User: The target is a helix-turn-helix transcriptional regulator from Actinomycetes.

Target sequence: MRLSQTETWLPQPDLARVDVGTVLQALSDPVRLRIVRLLDATGEGSCTTLDVPVKHSTVSHHLRTLRESGVLATRLVGNTRLSRLRKDELERRFPGLLTSVLAATPPVATPEPA

Starting antibody Fv, with heavy (HC) and light (LC) chains each numbered sequentially: VH: EVQLQESGPSLVKPSQTLSLTCSVTGDSITSDEWSWIRKFPGNKLEYMGYIGYLGKTYYHPSLKSRISITRDTSKNQYYLQLNSVTTEDTATYYCARLGQEYWGQGTSVTVSS VL: DIVLTQSPATLSVTPGDSVSLSCRASQSVSSYLHWYQQKSHESPRLLIKYVSQSLSGIPSRFSGSGSGTDFTLSINSVETEDFGMYFCQQSYSAPYTFGGGTKLEIK

Predicted starting complex, target first:
Amino acid sequence: MRLSQTETWLPQPDLARVDVGTVLQALSDPVRLRIVRLLDATGEGSCTTLDVPVKHSTVSHHLRTLRESGVLATRLVGNTRLSRLRKDELERRFPGLLTSVLAATPPVATPEPA
Amino acid sequence: EVQLQESGPSLVKPSQTLSLTCSVTGDSITSDEWSWIRKFPGNKLEYMGYIGYLGKTYYHPSLKSRISITRDTSKNQYYLQLNSVTTEDTATYYCARLGQEYWGQGTSVTVSS
Amino acid sequence: DIVLTQSPATLSVTPGDSVSLSCRASQSVSSYLHWYQQKSHESPRLLIKYVSQSLSGIPSRFSGSGSGTDFTLSINSVETEDFGMYFCQQSYSAPYTFGGGTKLEIK
């Protein structure tokens, strides 16, 4: 196992104390839904690697909103913030919720009709 | 229907650059996210990276210093370059639309002296 | 890493037979289990995502079931175009992993 140089997790809520409405509201924004789909596909991402149509400061705000709702966890590795979905915890707290959302939406991007 | 096909060498020597091409038909590469994925012996899957329709790239942190993904929209192709390969880069390489419902058939690449 | 064990390694059947392909995970993958088909000289094709969610255009004879560690892909009345390799894949915990595959072949 290779050790990271520095690894600290940013604050996140205990999902036992999170209402489902809070998670649904976090997932309703088109940019945040795209972020969640990208994280699901690759396992992790950062504001510099997520292909979304907003500037980095807005990506950082969306990542914070998702973290504070309980959808994702963020770790610090050196100066980089890496986010991942809280898949195990979300499935325990809200069985089927995240997978149903992911299954009901198209892949990361759907081509617009010409 | 969307089809993807990888092309490139099947044998690469250590320290060299692995270069692969993905040719896409049935859709424009500017309308989606396009990934490179590899499957190692032992069936581990690694998403190496993608190039998004906005041109932004994601690279797996373990590869960030050695990987480049680019595209040529006039040829409807996108490319993988992996520098300084070692035997640990031996794998089957796939191009795929991110989300995994459209894959190329894969190309086996061996890194060996 | 999560190991996915597929059985049997090879399944020989006559068209019209109904079959079940097994995938067992070394630990729970919840509902993050997917099934792919790969025919000779063709690209892998995603059949079923999240255990039982069929993709558009996939014949209704394919269905998935299971949860946690034990998963099944069922093919009712196998057709000649169904012969090939079948893989399960988990996306529950990185590194994501594939099973070793089951070869479905004509008897």

Reply: All structures and binding effects here are predicted by computation, not measured in a laboratory.

User: The first step combines HC S31→T, HC L98→Q and LC Y32→G. S31 grazes target T110, L98 packs against target A41, and Y32 rests on target K87 and T99. Does this reduce predicted binding?

Reply: Yes, it reduces it greatly, and no reliable binding arrangement emerges. Glycine removes an aromatic ring and glutamine makes a nonpolar contact polar. Either could matter, but their effects cannot be separated here.

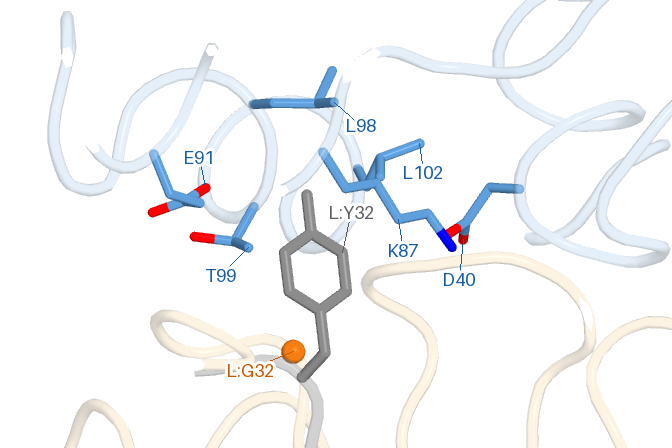
LC Y32→G near target K87 and T99, with old side chains in gray, new ones in orange and target residues in blue. The close-ups each come from a single predicted structure, whose polar contacts are dashed; some don't hold up in repeat predictions, and the text doesn't count them.

User: HC D27 has no lasting contact with the target. How does HC D27→E rank against the starting design?

Reply: They look equivalent in predicted binding. Glutamate keeps the charge and also makes no stable contact, which probably explains the indifference. The starting design stays.

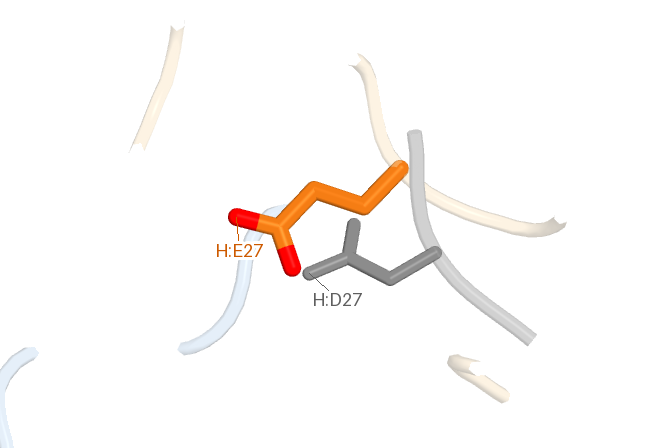
HC D27→E, with no target residue near enough to show.

User: Next are HC D27→G, HC Y50→G and LC S30→E. D27 is free of the target, and S30 brushes target E91. HC Y50 packs against target L38 and T42 and hydrogen-bonds to the backbone of T49. Does the set help, hurt or do neither?

Reply: It is predicted to hurt badly, leaving the docking uncertain. Losing the tyrosine's packing is a plausible cause, although placing a glutamate near target E91 could also contribute.

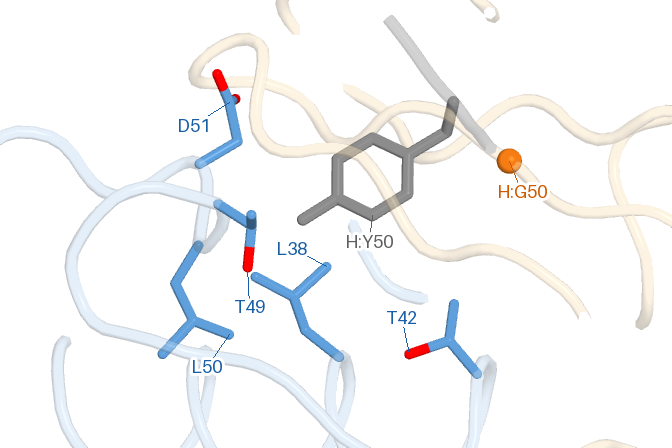
HC Y50→G beside target L38, T42 and T49.

User: Take HC L54→V, LC Y32→K and LC Y50→I. L54 lies against target D51, V52 and P53, and Y32 against target K87 and T99. LC Y50 hydrogen-bonds to target D40 and covers T99, L102 and A103. Is this beneficial, detrimental or neutral?

Reply: Strongly detrimental in the prediction, with no dependable placement on the target. Two neighboring rings disappear, and isoleucine cannot replace the hydrogen bond to target D40. The shorter valine may also cost packing, so no single substitution takes the blame.

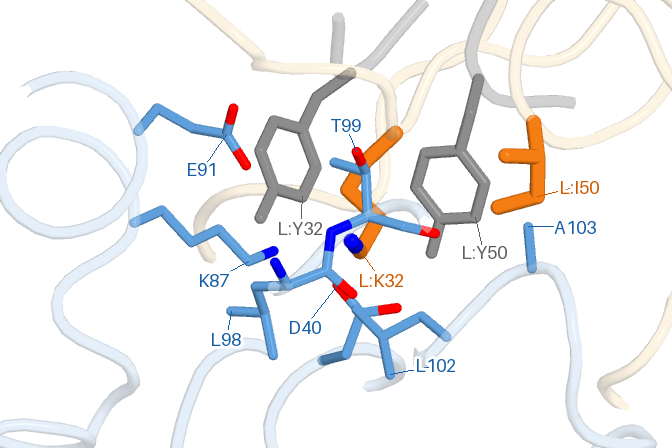
LC Y32→K and LC Y50→I near target D40, K87, T99 and L102.

User: LC Y92 packs on target D88 and hydrogen-bonds to it. Does LC Y92→R weaken modelled binding?

Reply: Yes, severely, and the complex has no clear arrangement. Arginine might seem a natural partner for an aspartate, but target R86 and K87 are also close. The flat, uncharged ring likely suits this mixed patch better than a flexible positive side chain.

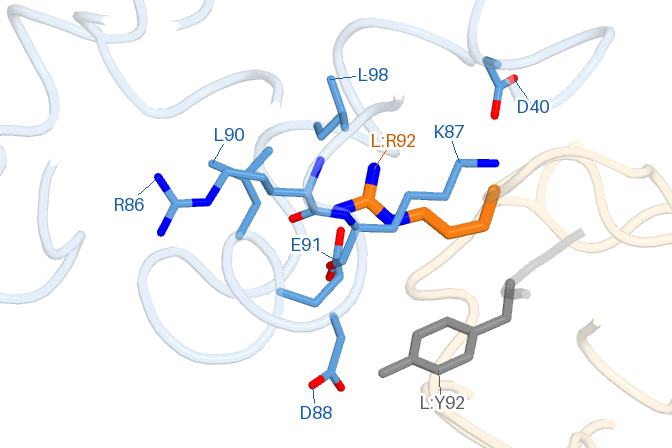
LC Y92→R near target R86, K87 and D88.

User: Now HC D27→N, LC Y32→R and LC Q53→K. D27 has no steady partner, Y32 leans on target K87 and T99, and Q53 just reaches target A103. Which binds more strongly, this variant or the best design so far?

Reply: The best design so far, by a wide predicted margin. The variant finds no convincing fit. Trading the ring for a positive charge beside target K87 is a reasonable suspect, though the other substitutions may share responsibility.

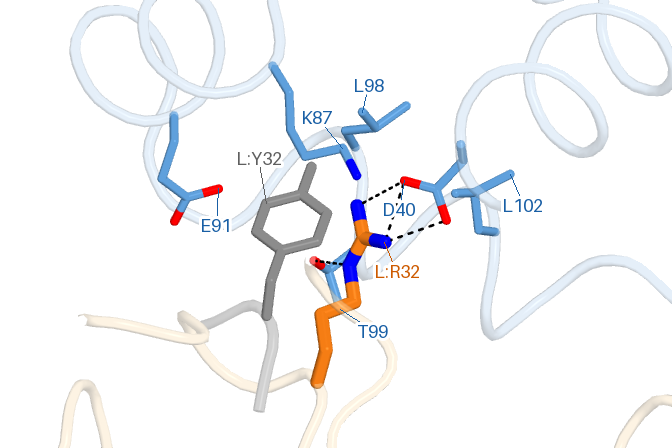
LC Y32→R near target K87, E91 and T99.

User: How would you rate LC Y32→D alone, which replaces the ring on target K87 and T99 with an acid?

Reply: It hurts predicted binding heavily, and the docking is again unresolved. Aspartate could in principle pair with target K87, but it is short and offers little packing surface. This isolated substitution suggests that the ring itself matters, consistent with the glycine, lysine and arginine variants.

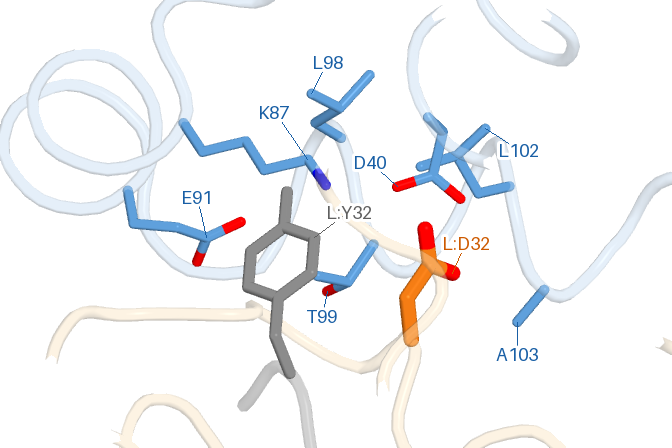
LC Y32→D near target D40, K87 and T99.

User: HC E33 forms a salt bridge with target R34 and sits near the like charge of target D51. Which label fits HC E33→Y: beneficial, detrimental or neutral?

Reply: Beneficial, by prediction, and it becomes the best design so far. The tyrosine packs against target R34, L38 and D51 and hydrogen-bonds to the D51 backbone. HC Y53 gains a hydrogen bond to target R34, and HC K56 gains one to the backbone of target T48. Meanwhile, HC Y50 loses its packing on target L38, and HC L54 on target P53. The new contacts apparently outweigh these losses and what this glutamate supplied.

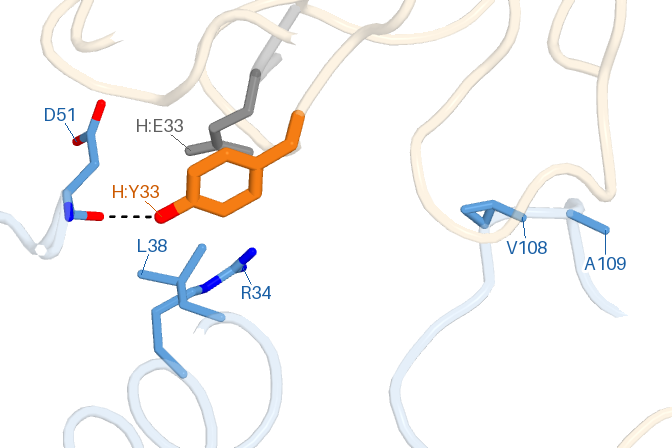
HC E33→Y among target R34, L38 and D51.

User: On that design, consider LC S31→A, LC Y32→L and LC Y92→L. S31 skims target E91 and T99, and Y32 now packs on target K87, T99 and L102. Y92 rests against target K87, with a backbone hydrogen bond to it. Is binding expected to drop?

Reply: Yes, sharply, with no trustworthy complex. Both tyrosines have already proved sensitive individually. The result suggests that hydrophobic leucines cannot stand in for both rings, although the alanine's share is unknown.

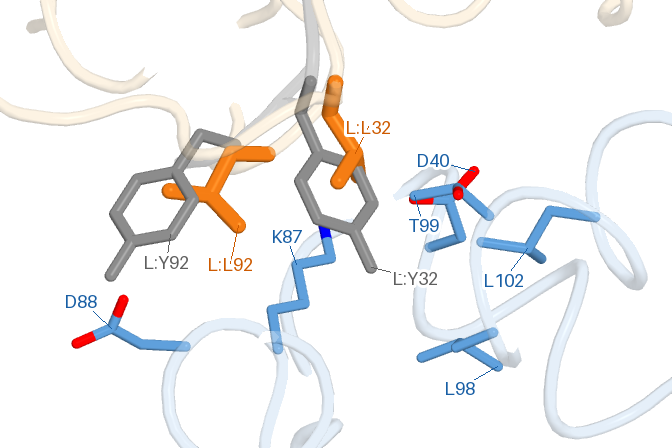
LC Y32→L and LC Y92→L around target K87, D88 and T99.

User: Next come HC S31→N, HC L54→E and HC K56→R. S31 has no steady contact. L54 packs on target D51 and V52, K56 packs on D51, and both hydrogen-bond to D51 through their backbones. K56 also bonds to the backbone of target T48 and L50. How does this rank against the best design so far?

Reply: The best design so far is predicted to bind far more strongly, and the variant's position is uncertain. Glutamate replaces nonpolar packing with a negative charge beside target D51, which may be the trouble. Arginine could also disturb the lysine's hydrogen bonds.

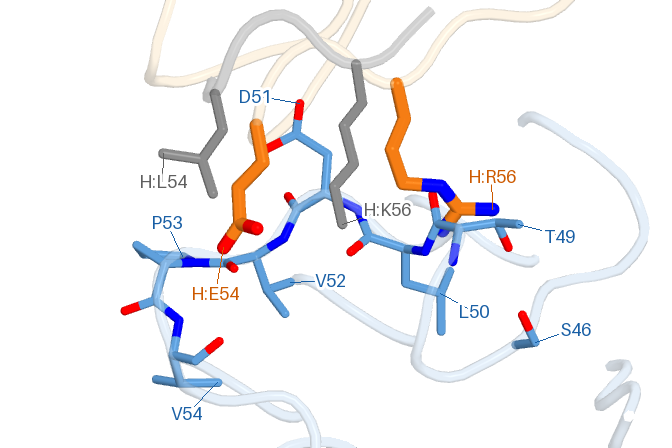
HC L54→E and HC K56→R along target L50, D51, V52 and P53.

User: Rate HC Y50→W, HC K56→S and HC R97→S together. Y50 packs on target T42, K56 holds the target loop at T48, L50 and D51, and R97 rests on target P107.

Reply: They hurt greatly in the model, and the antibody docks differently. HC W50 and HC S97 have no stable target contacts, while HC S56 only grazes target D51 and E112. A bulkier ring and two shortened side chains may together undo the original fit.

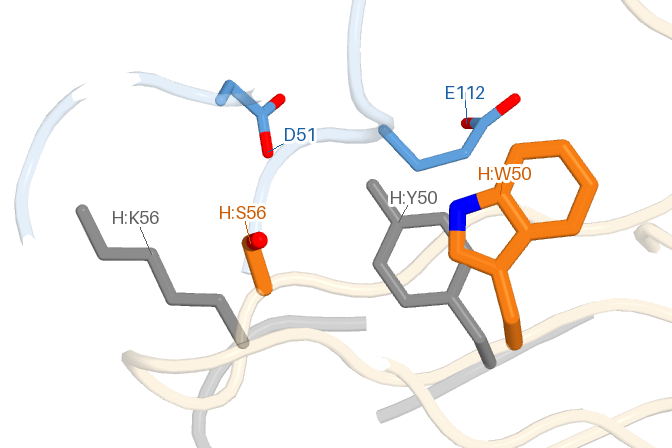
HC K56→S and HC Y50→W, with target D51 and E112.

User: LC Q53 lightly touches target T99, S100 and A103. Is LC Q53→I beneficial, detrimental or neutral?

Reply: Neutral, as computed, so it is not carried forward. Isoleucine packs on target A103, while HC Y53 picks up target P111 and HC L54 regains target P53. These extra contacts bring no clear gain, perhaps because they are peripheral.

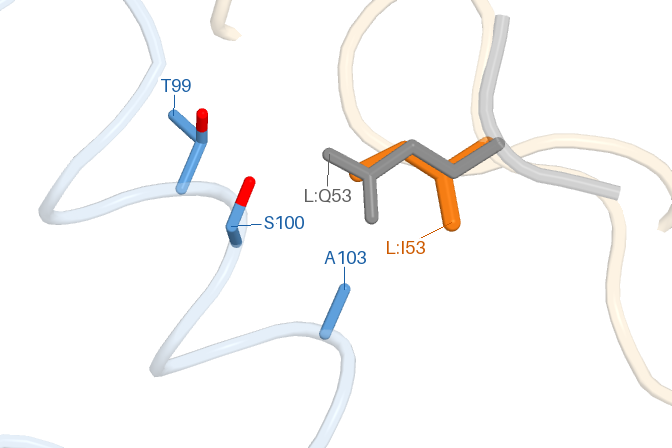
LC Q53→I beside target T99, S100 and A103.

User: LC S91 hydrogen-bonds to target K87 through its backbone. Does LC S91→Y reduce predicted binding?

Reply: Yes, drastically, and no well-defined complex remains. A backbone bond need not depend on the side chain, so the likelier problem is fitting a large ring near target D40 and A41.

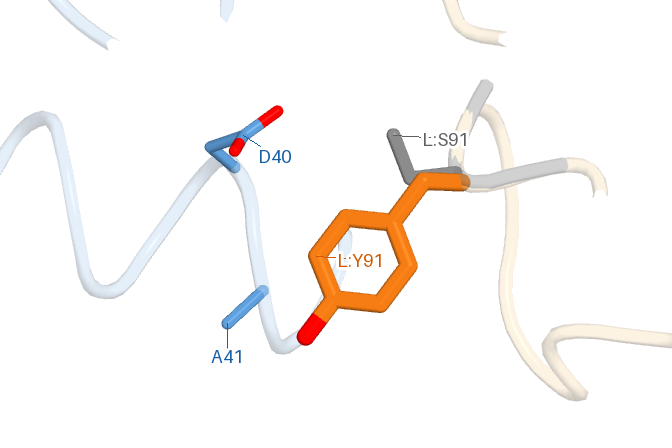
LC S91→Y next to target D40 and A41.

User: Now HC S31→R, HC Y33→D and HC G55→A. S31 has no lasting contact, and G55 brushes target D51. Y33 packs on target R34, L38 and D51 and bonds to the D51 backbone. Which is stronger, this variant or the best design so far?

Reply: The variant appears stronger in the prediction, and all three substitutions are carried forward. HC D33 forms a salt bridge with target R34, despite lying near target D51. HC R31 only grazes target V108, and HC A55 target D51. HC Y50 recovers its packing on target L38 and HC L54 on target P53, while HC Y53 loses its hydrogen bond to target R34. A compact acid may pair with the arginine while leaving its neighbors room, but the credit belongs to the set.

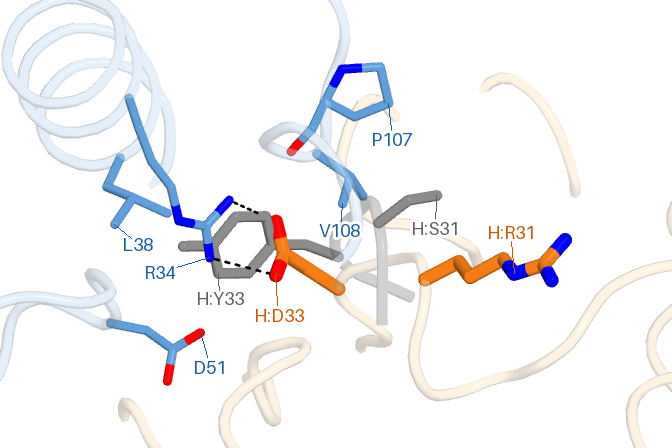
HC Y33→D and HC S31→R near target R34, D51 and V108.

User: Take HC L98→V, LC S91→L and LC Y96→T. L98 packs on target A41, and the S91 backbone bonds to target K87. Y96 lies along target D40 through G43, hydrogen-bonding to the D40 and G43 backbones and to K87. Do they help, hurt or make no difference?

Reply: They hurt predicted binding and are not kept. LC L91 retains the backbone bond, but HC V98 and LC T96 have no steady target contact. The shorter side chains probably cannot reach the surface around target A41, though crowding by the leucine may contribute.

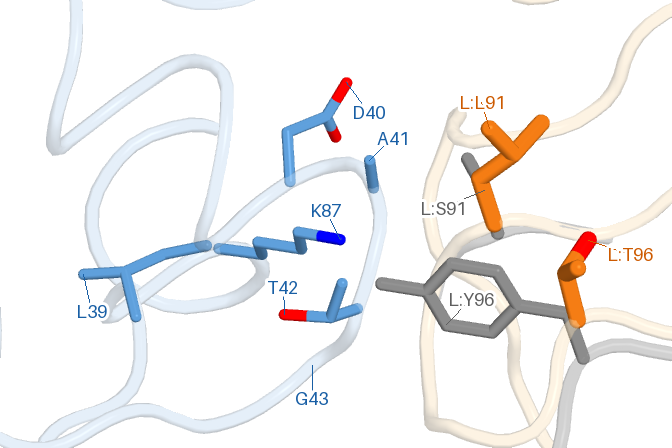
LC Y96→T and LC S91→L near target D40, A41, G43 and K87.

User: Which design is best overall, and what does this target want from a binder?

Reply: The best carries HC S31→R, HC E33→D and HC G55→A. It is predicted to bind far better than the start, with moderate confidence in its interface.

Final sequences: VH: EVQLQESGPSLVKPSQTLSLTCSVTGDSITRDDWSWIRKFPGNKLEYMGYIGYLAKTYYHPSLKSRISITRDTSKNQYYLQLNSVTTEDTATYYCARLGQEYWGQGTSVTVSS VL: DIVLTQSPATLSVTPGDSVSLSCRASQSVSSYLHWYQQKSHESPRLLIKYVSQSLSGIPSRFSGSGSGTDFTLSINSVETEDFGMYFCQQSYSAPYTFGGGTKLEIK

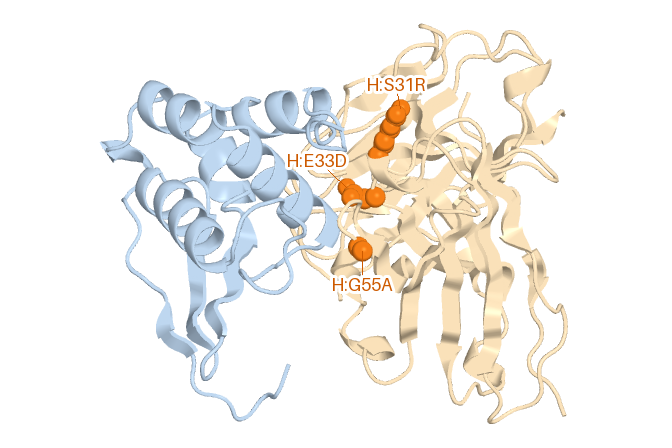
The whole final complex, with the target pale blue, the antibody pale orange and side chains that differ from the start as orange spheres.

The predictions favor tyrosines at LC 32 and LC 92, packed around target K87, and a small residue at LC 91. Single substitutions support these preferences. Combined substitutions also suggest keeping LC Y50 on target D40, T99, L102 and A103, LC Y96 along target D40 through G43, and HC L98 on target A41.

On the heavy chain, they favor Y50 against target L38 and T42, with nonpolar L54 and long, positive K56 on the target loop around D51. HC Y53 and HC Y58 add packing on target R34 and T42, respectively, but are untested. Facing target R34, HC 33 does better as tyrosine than as glutamate, and best as aspartate accompanied by HC R31 and HC A55.

The predictions argue against trading the light-chain rings for charges, putting a bulky ring at LC 91, or shortening several contact side chains at once.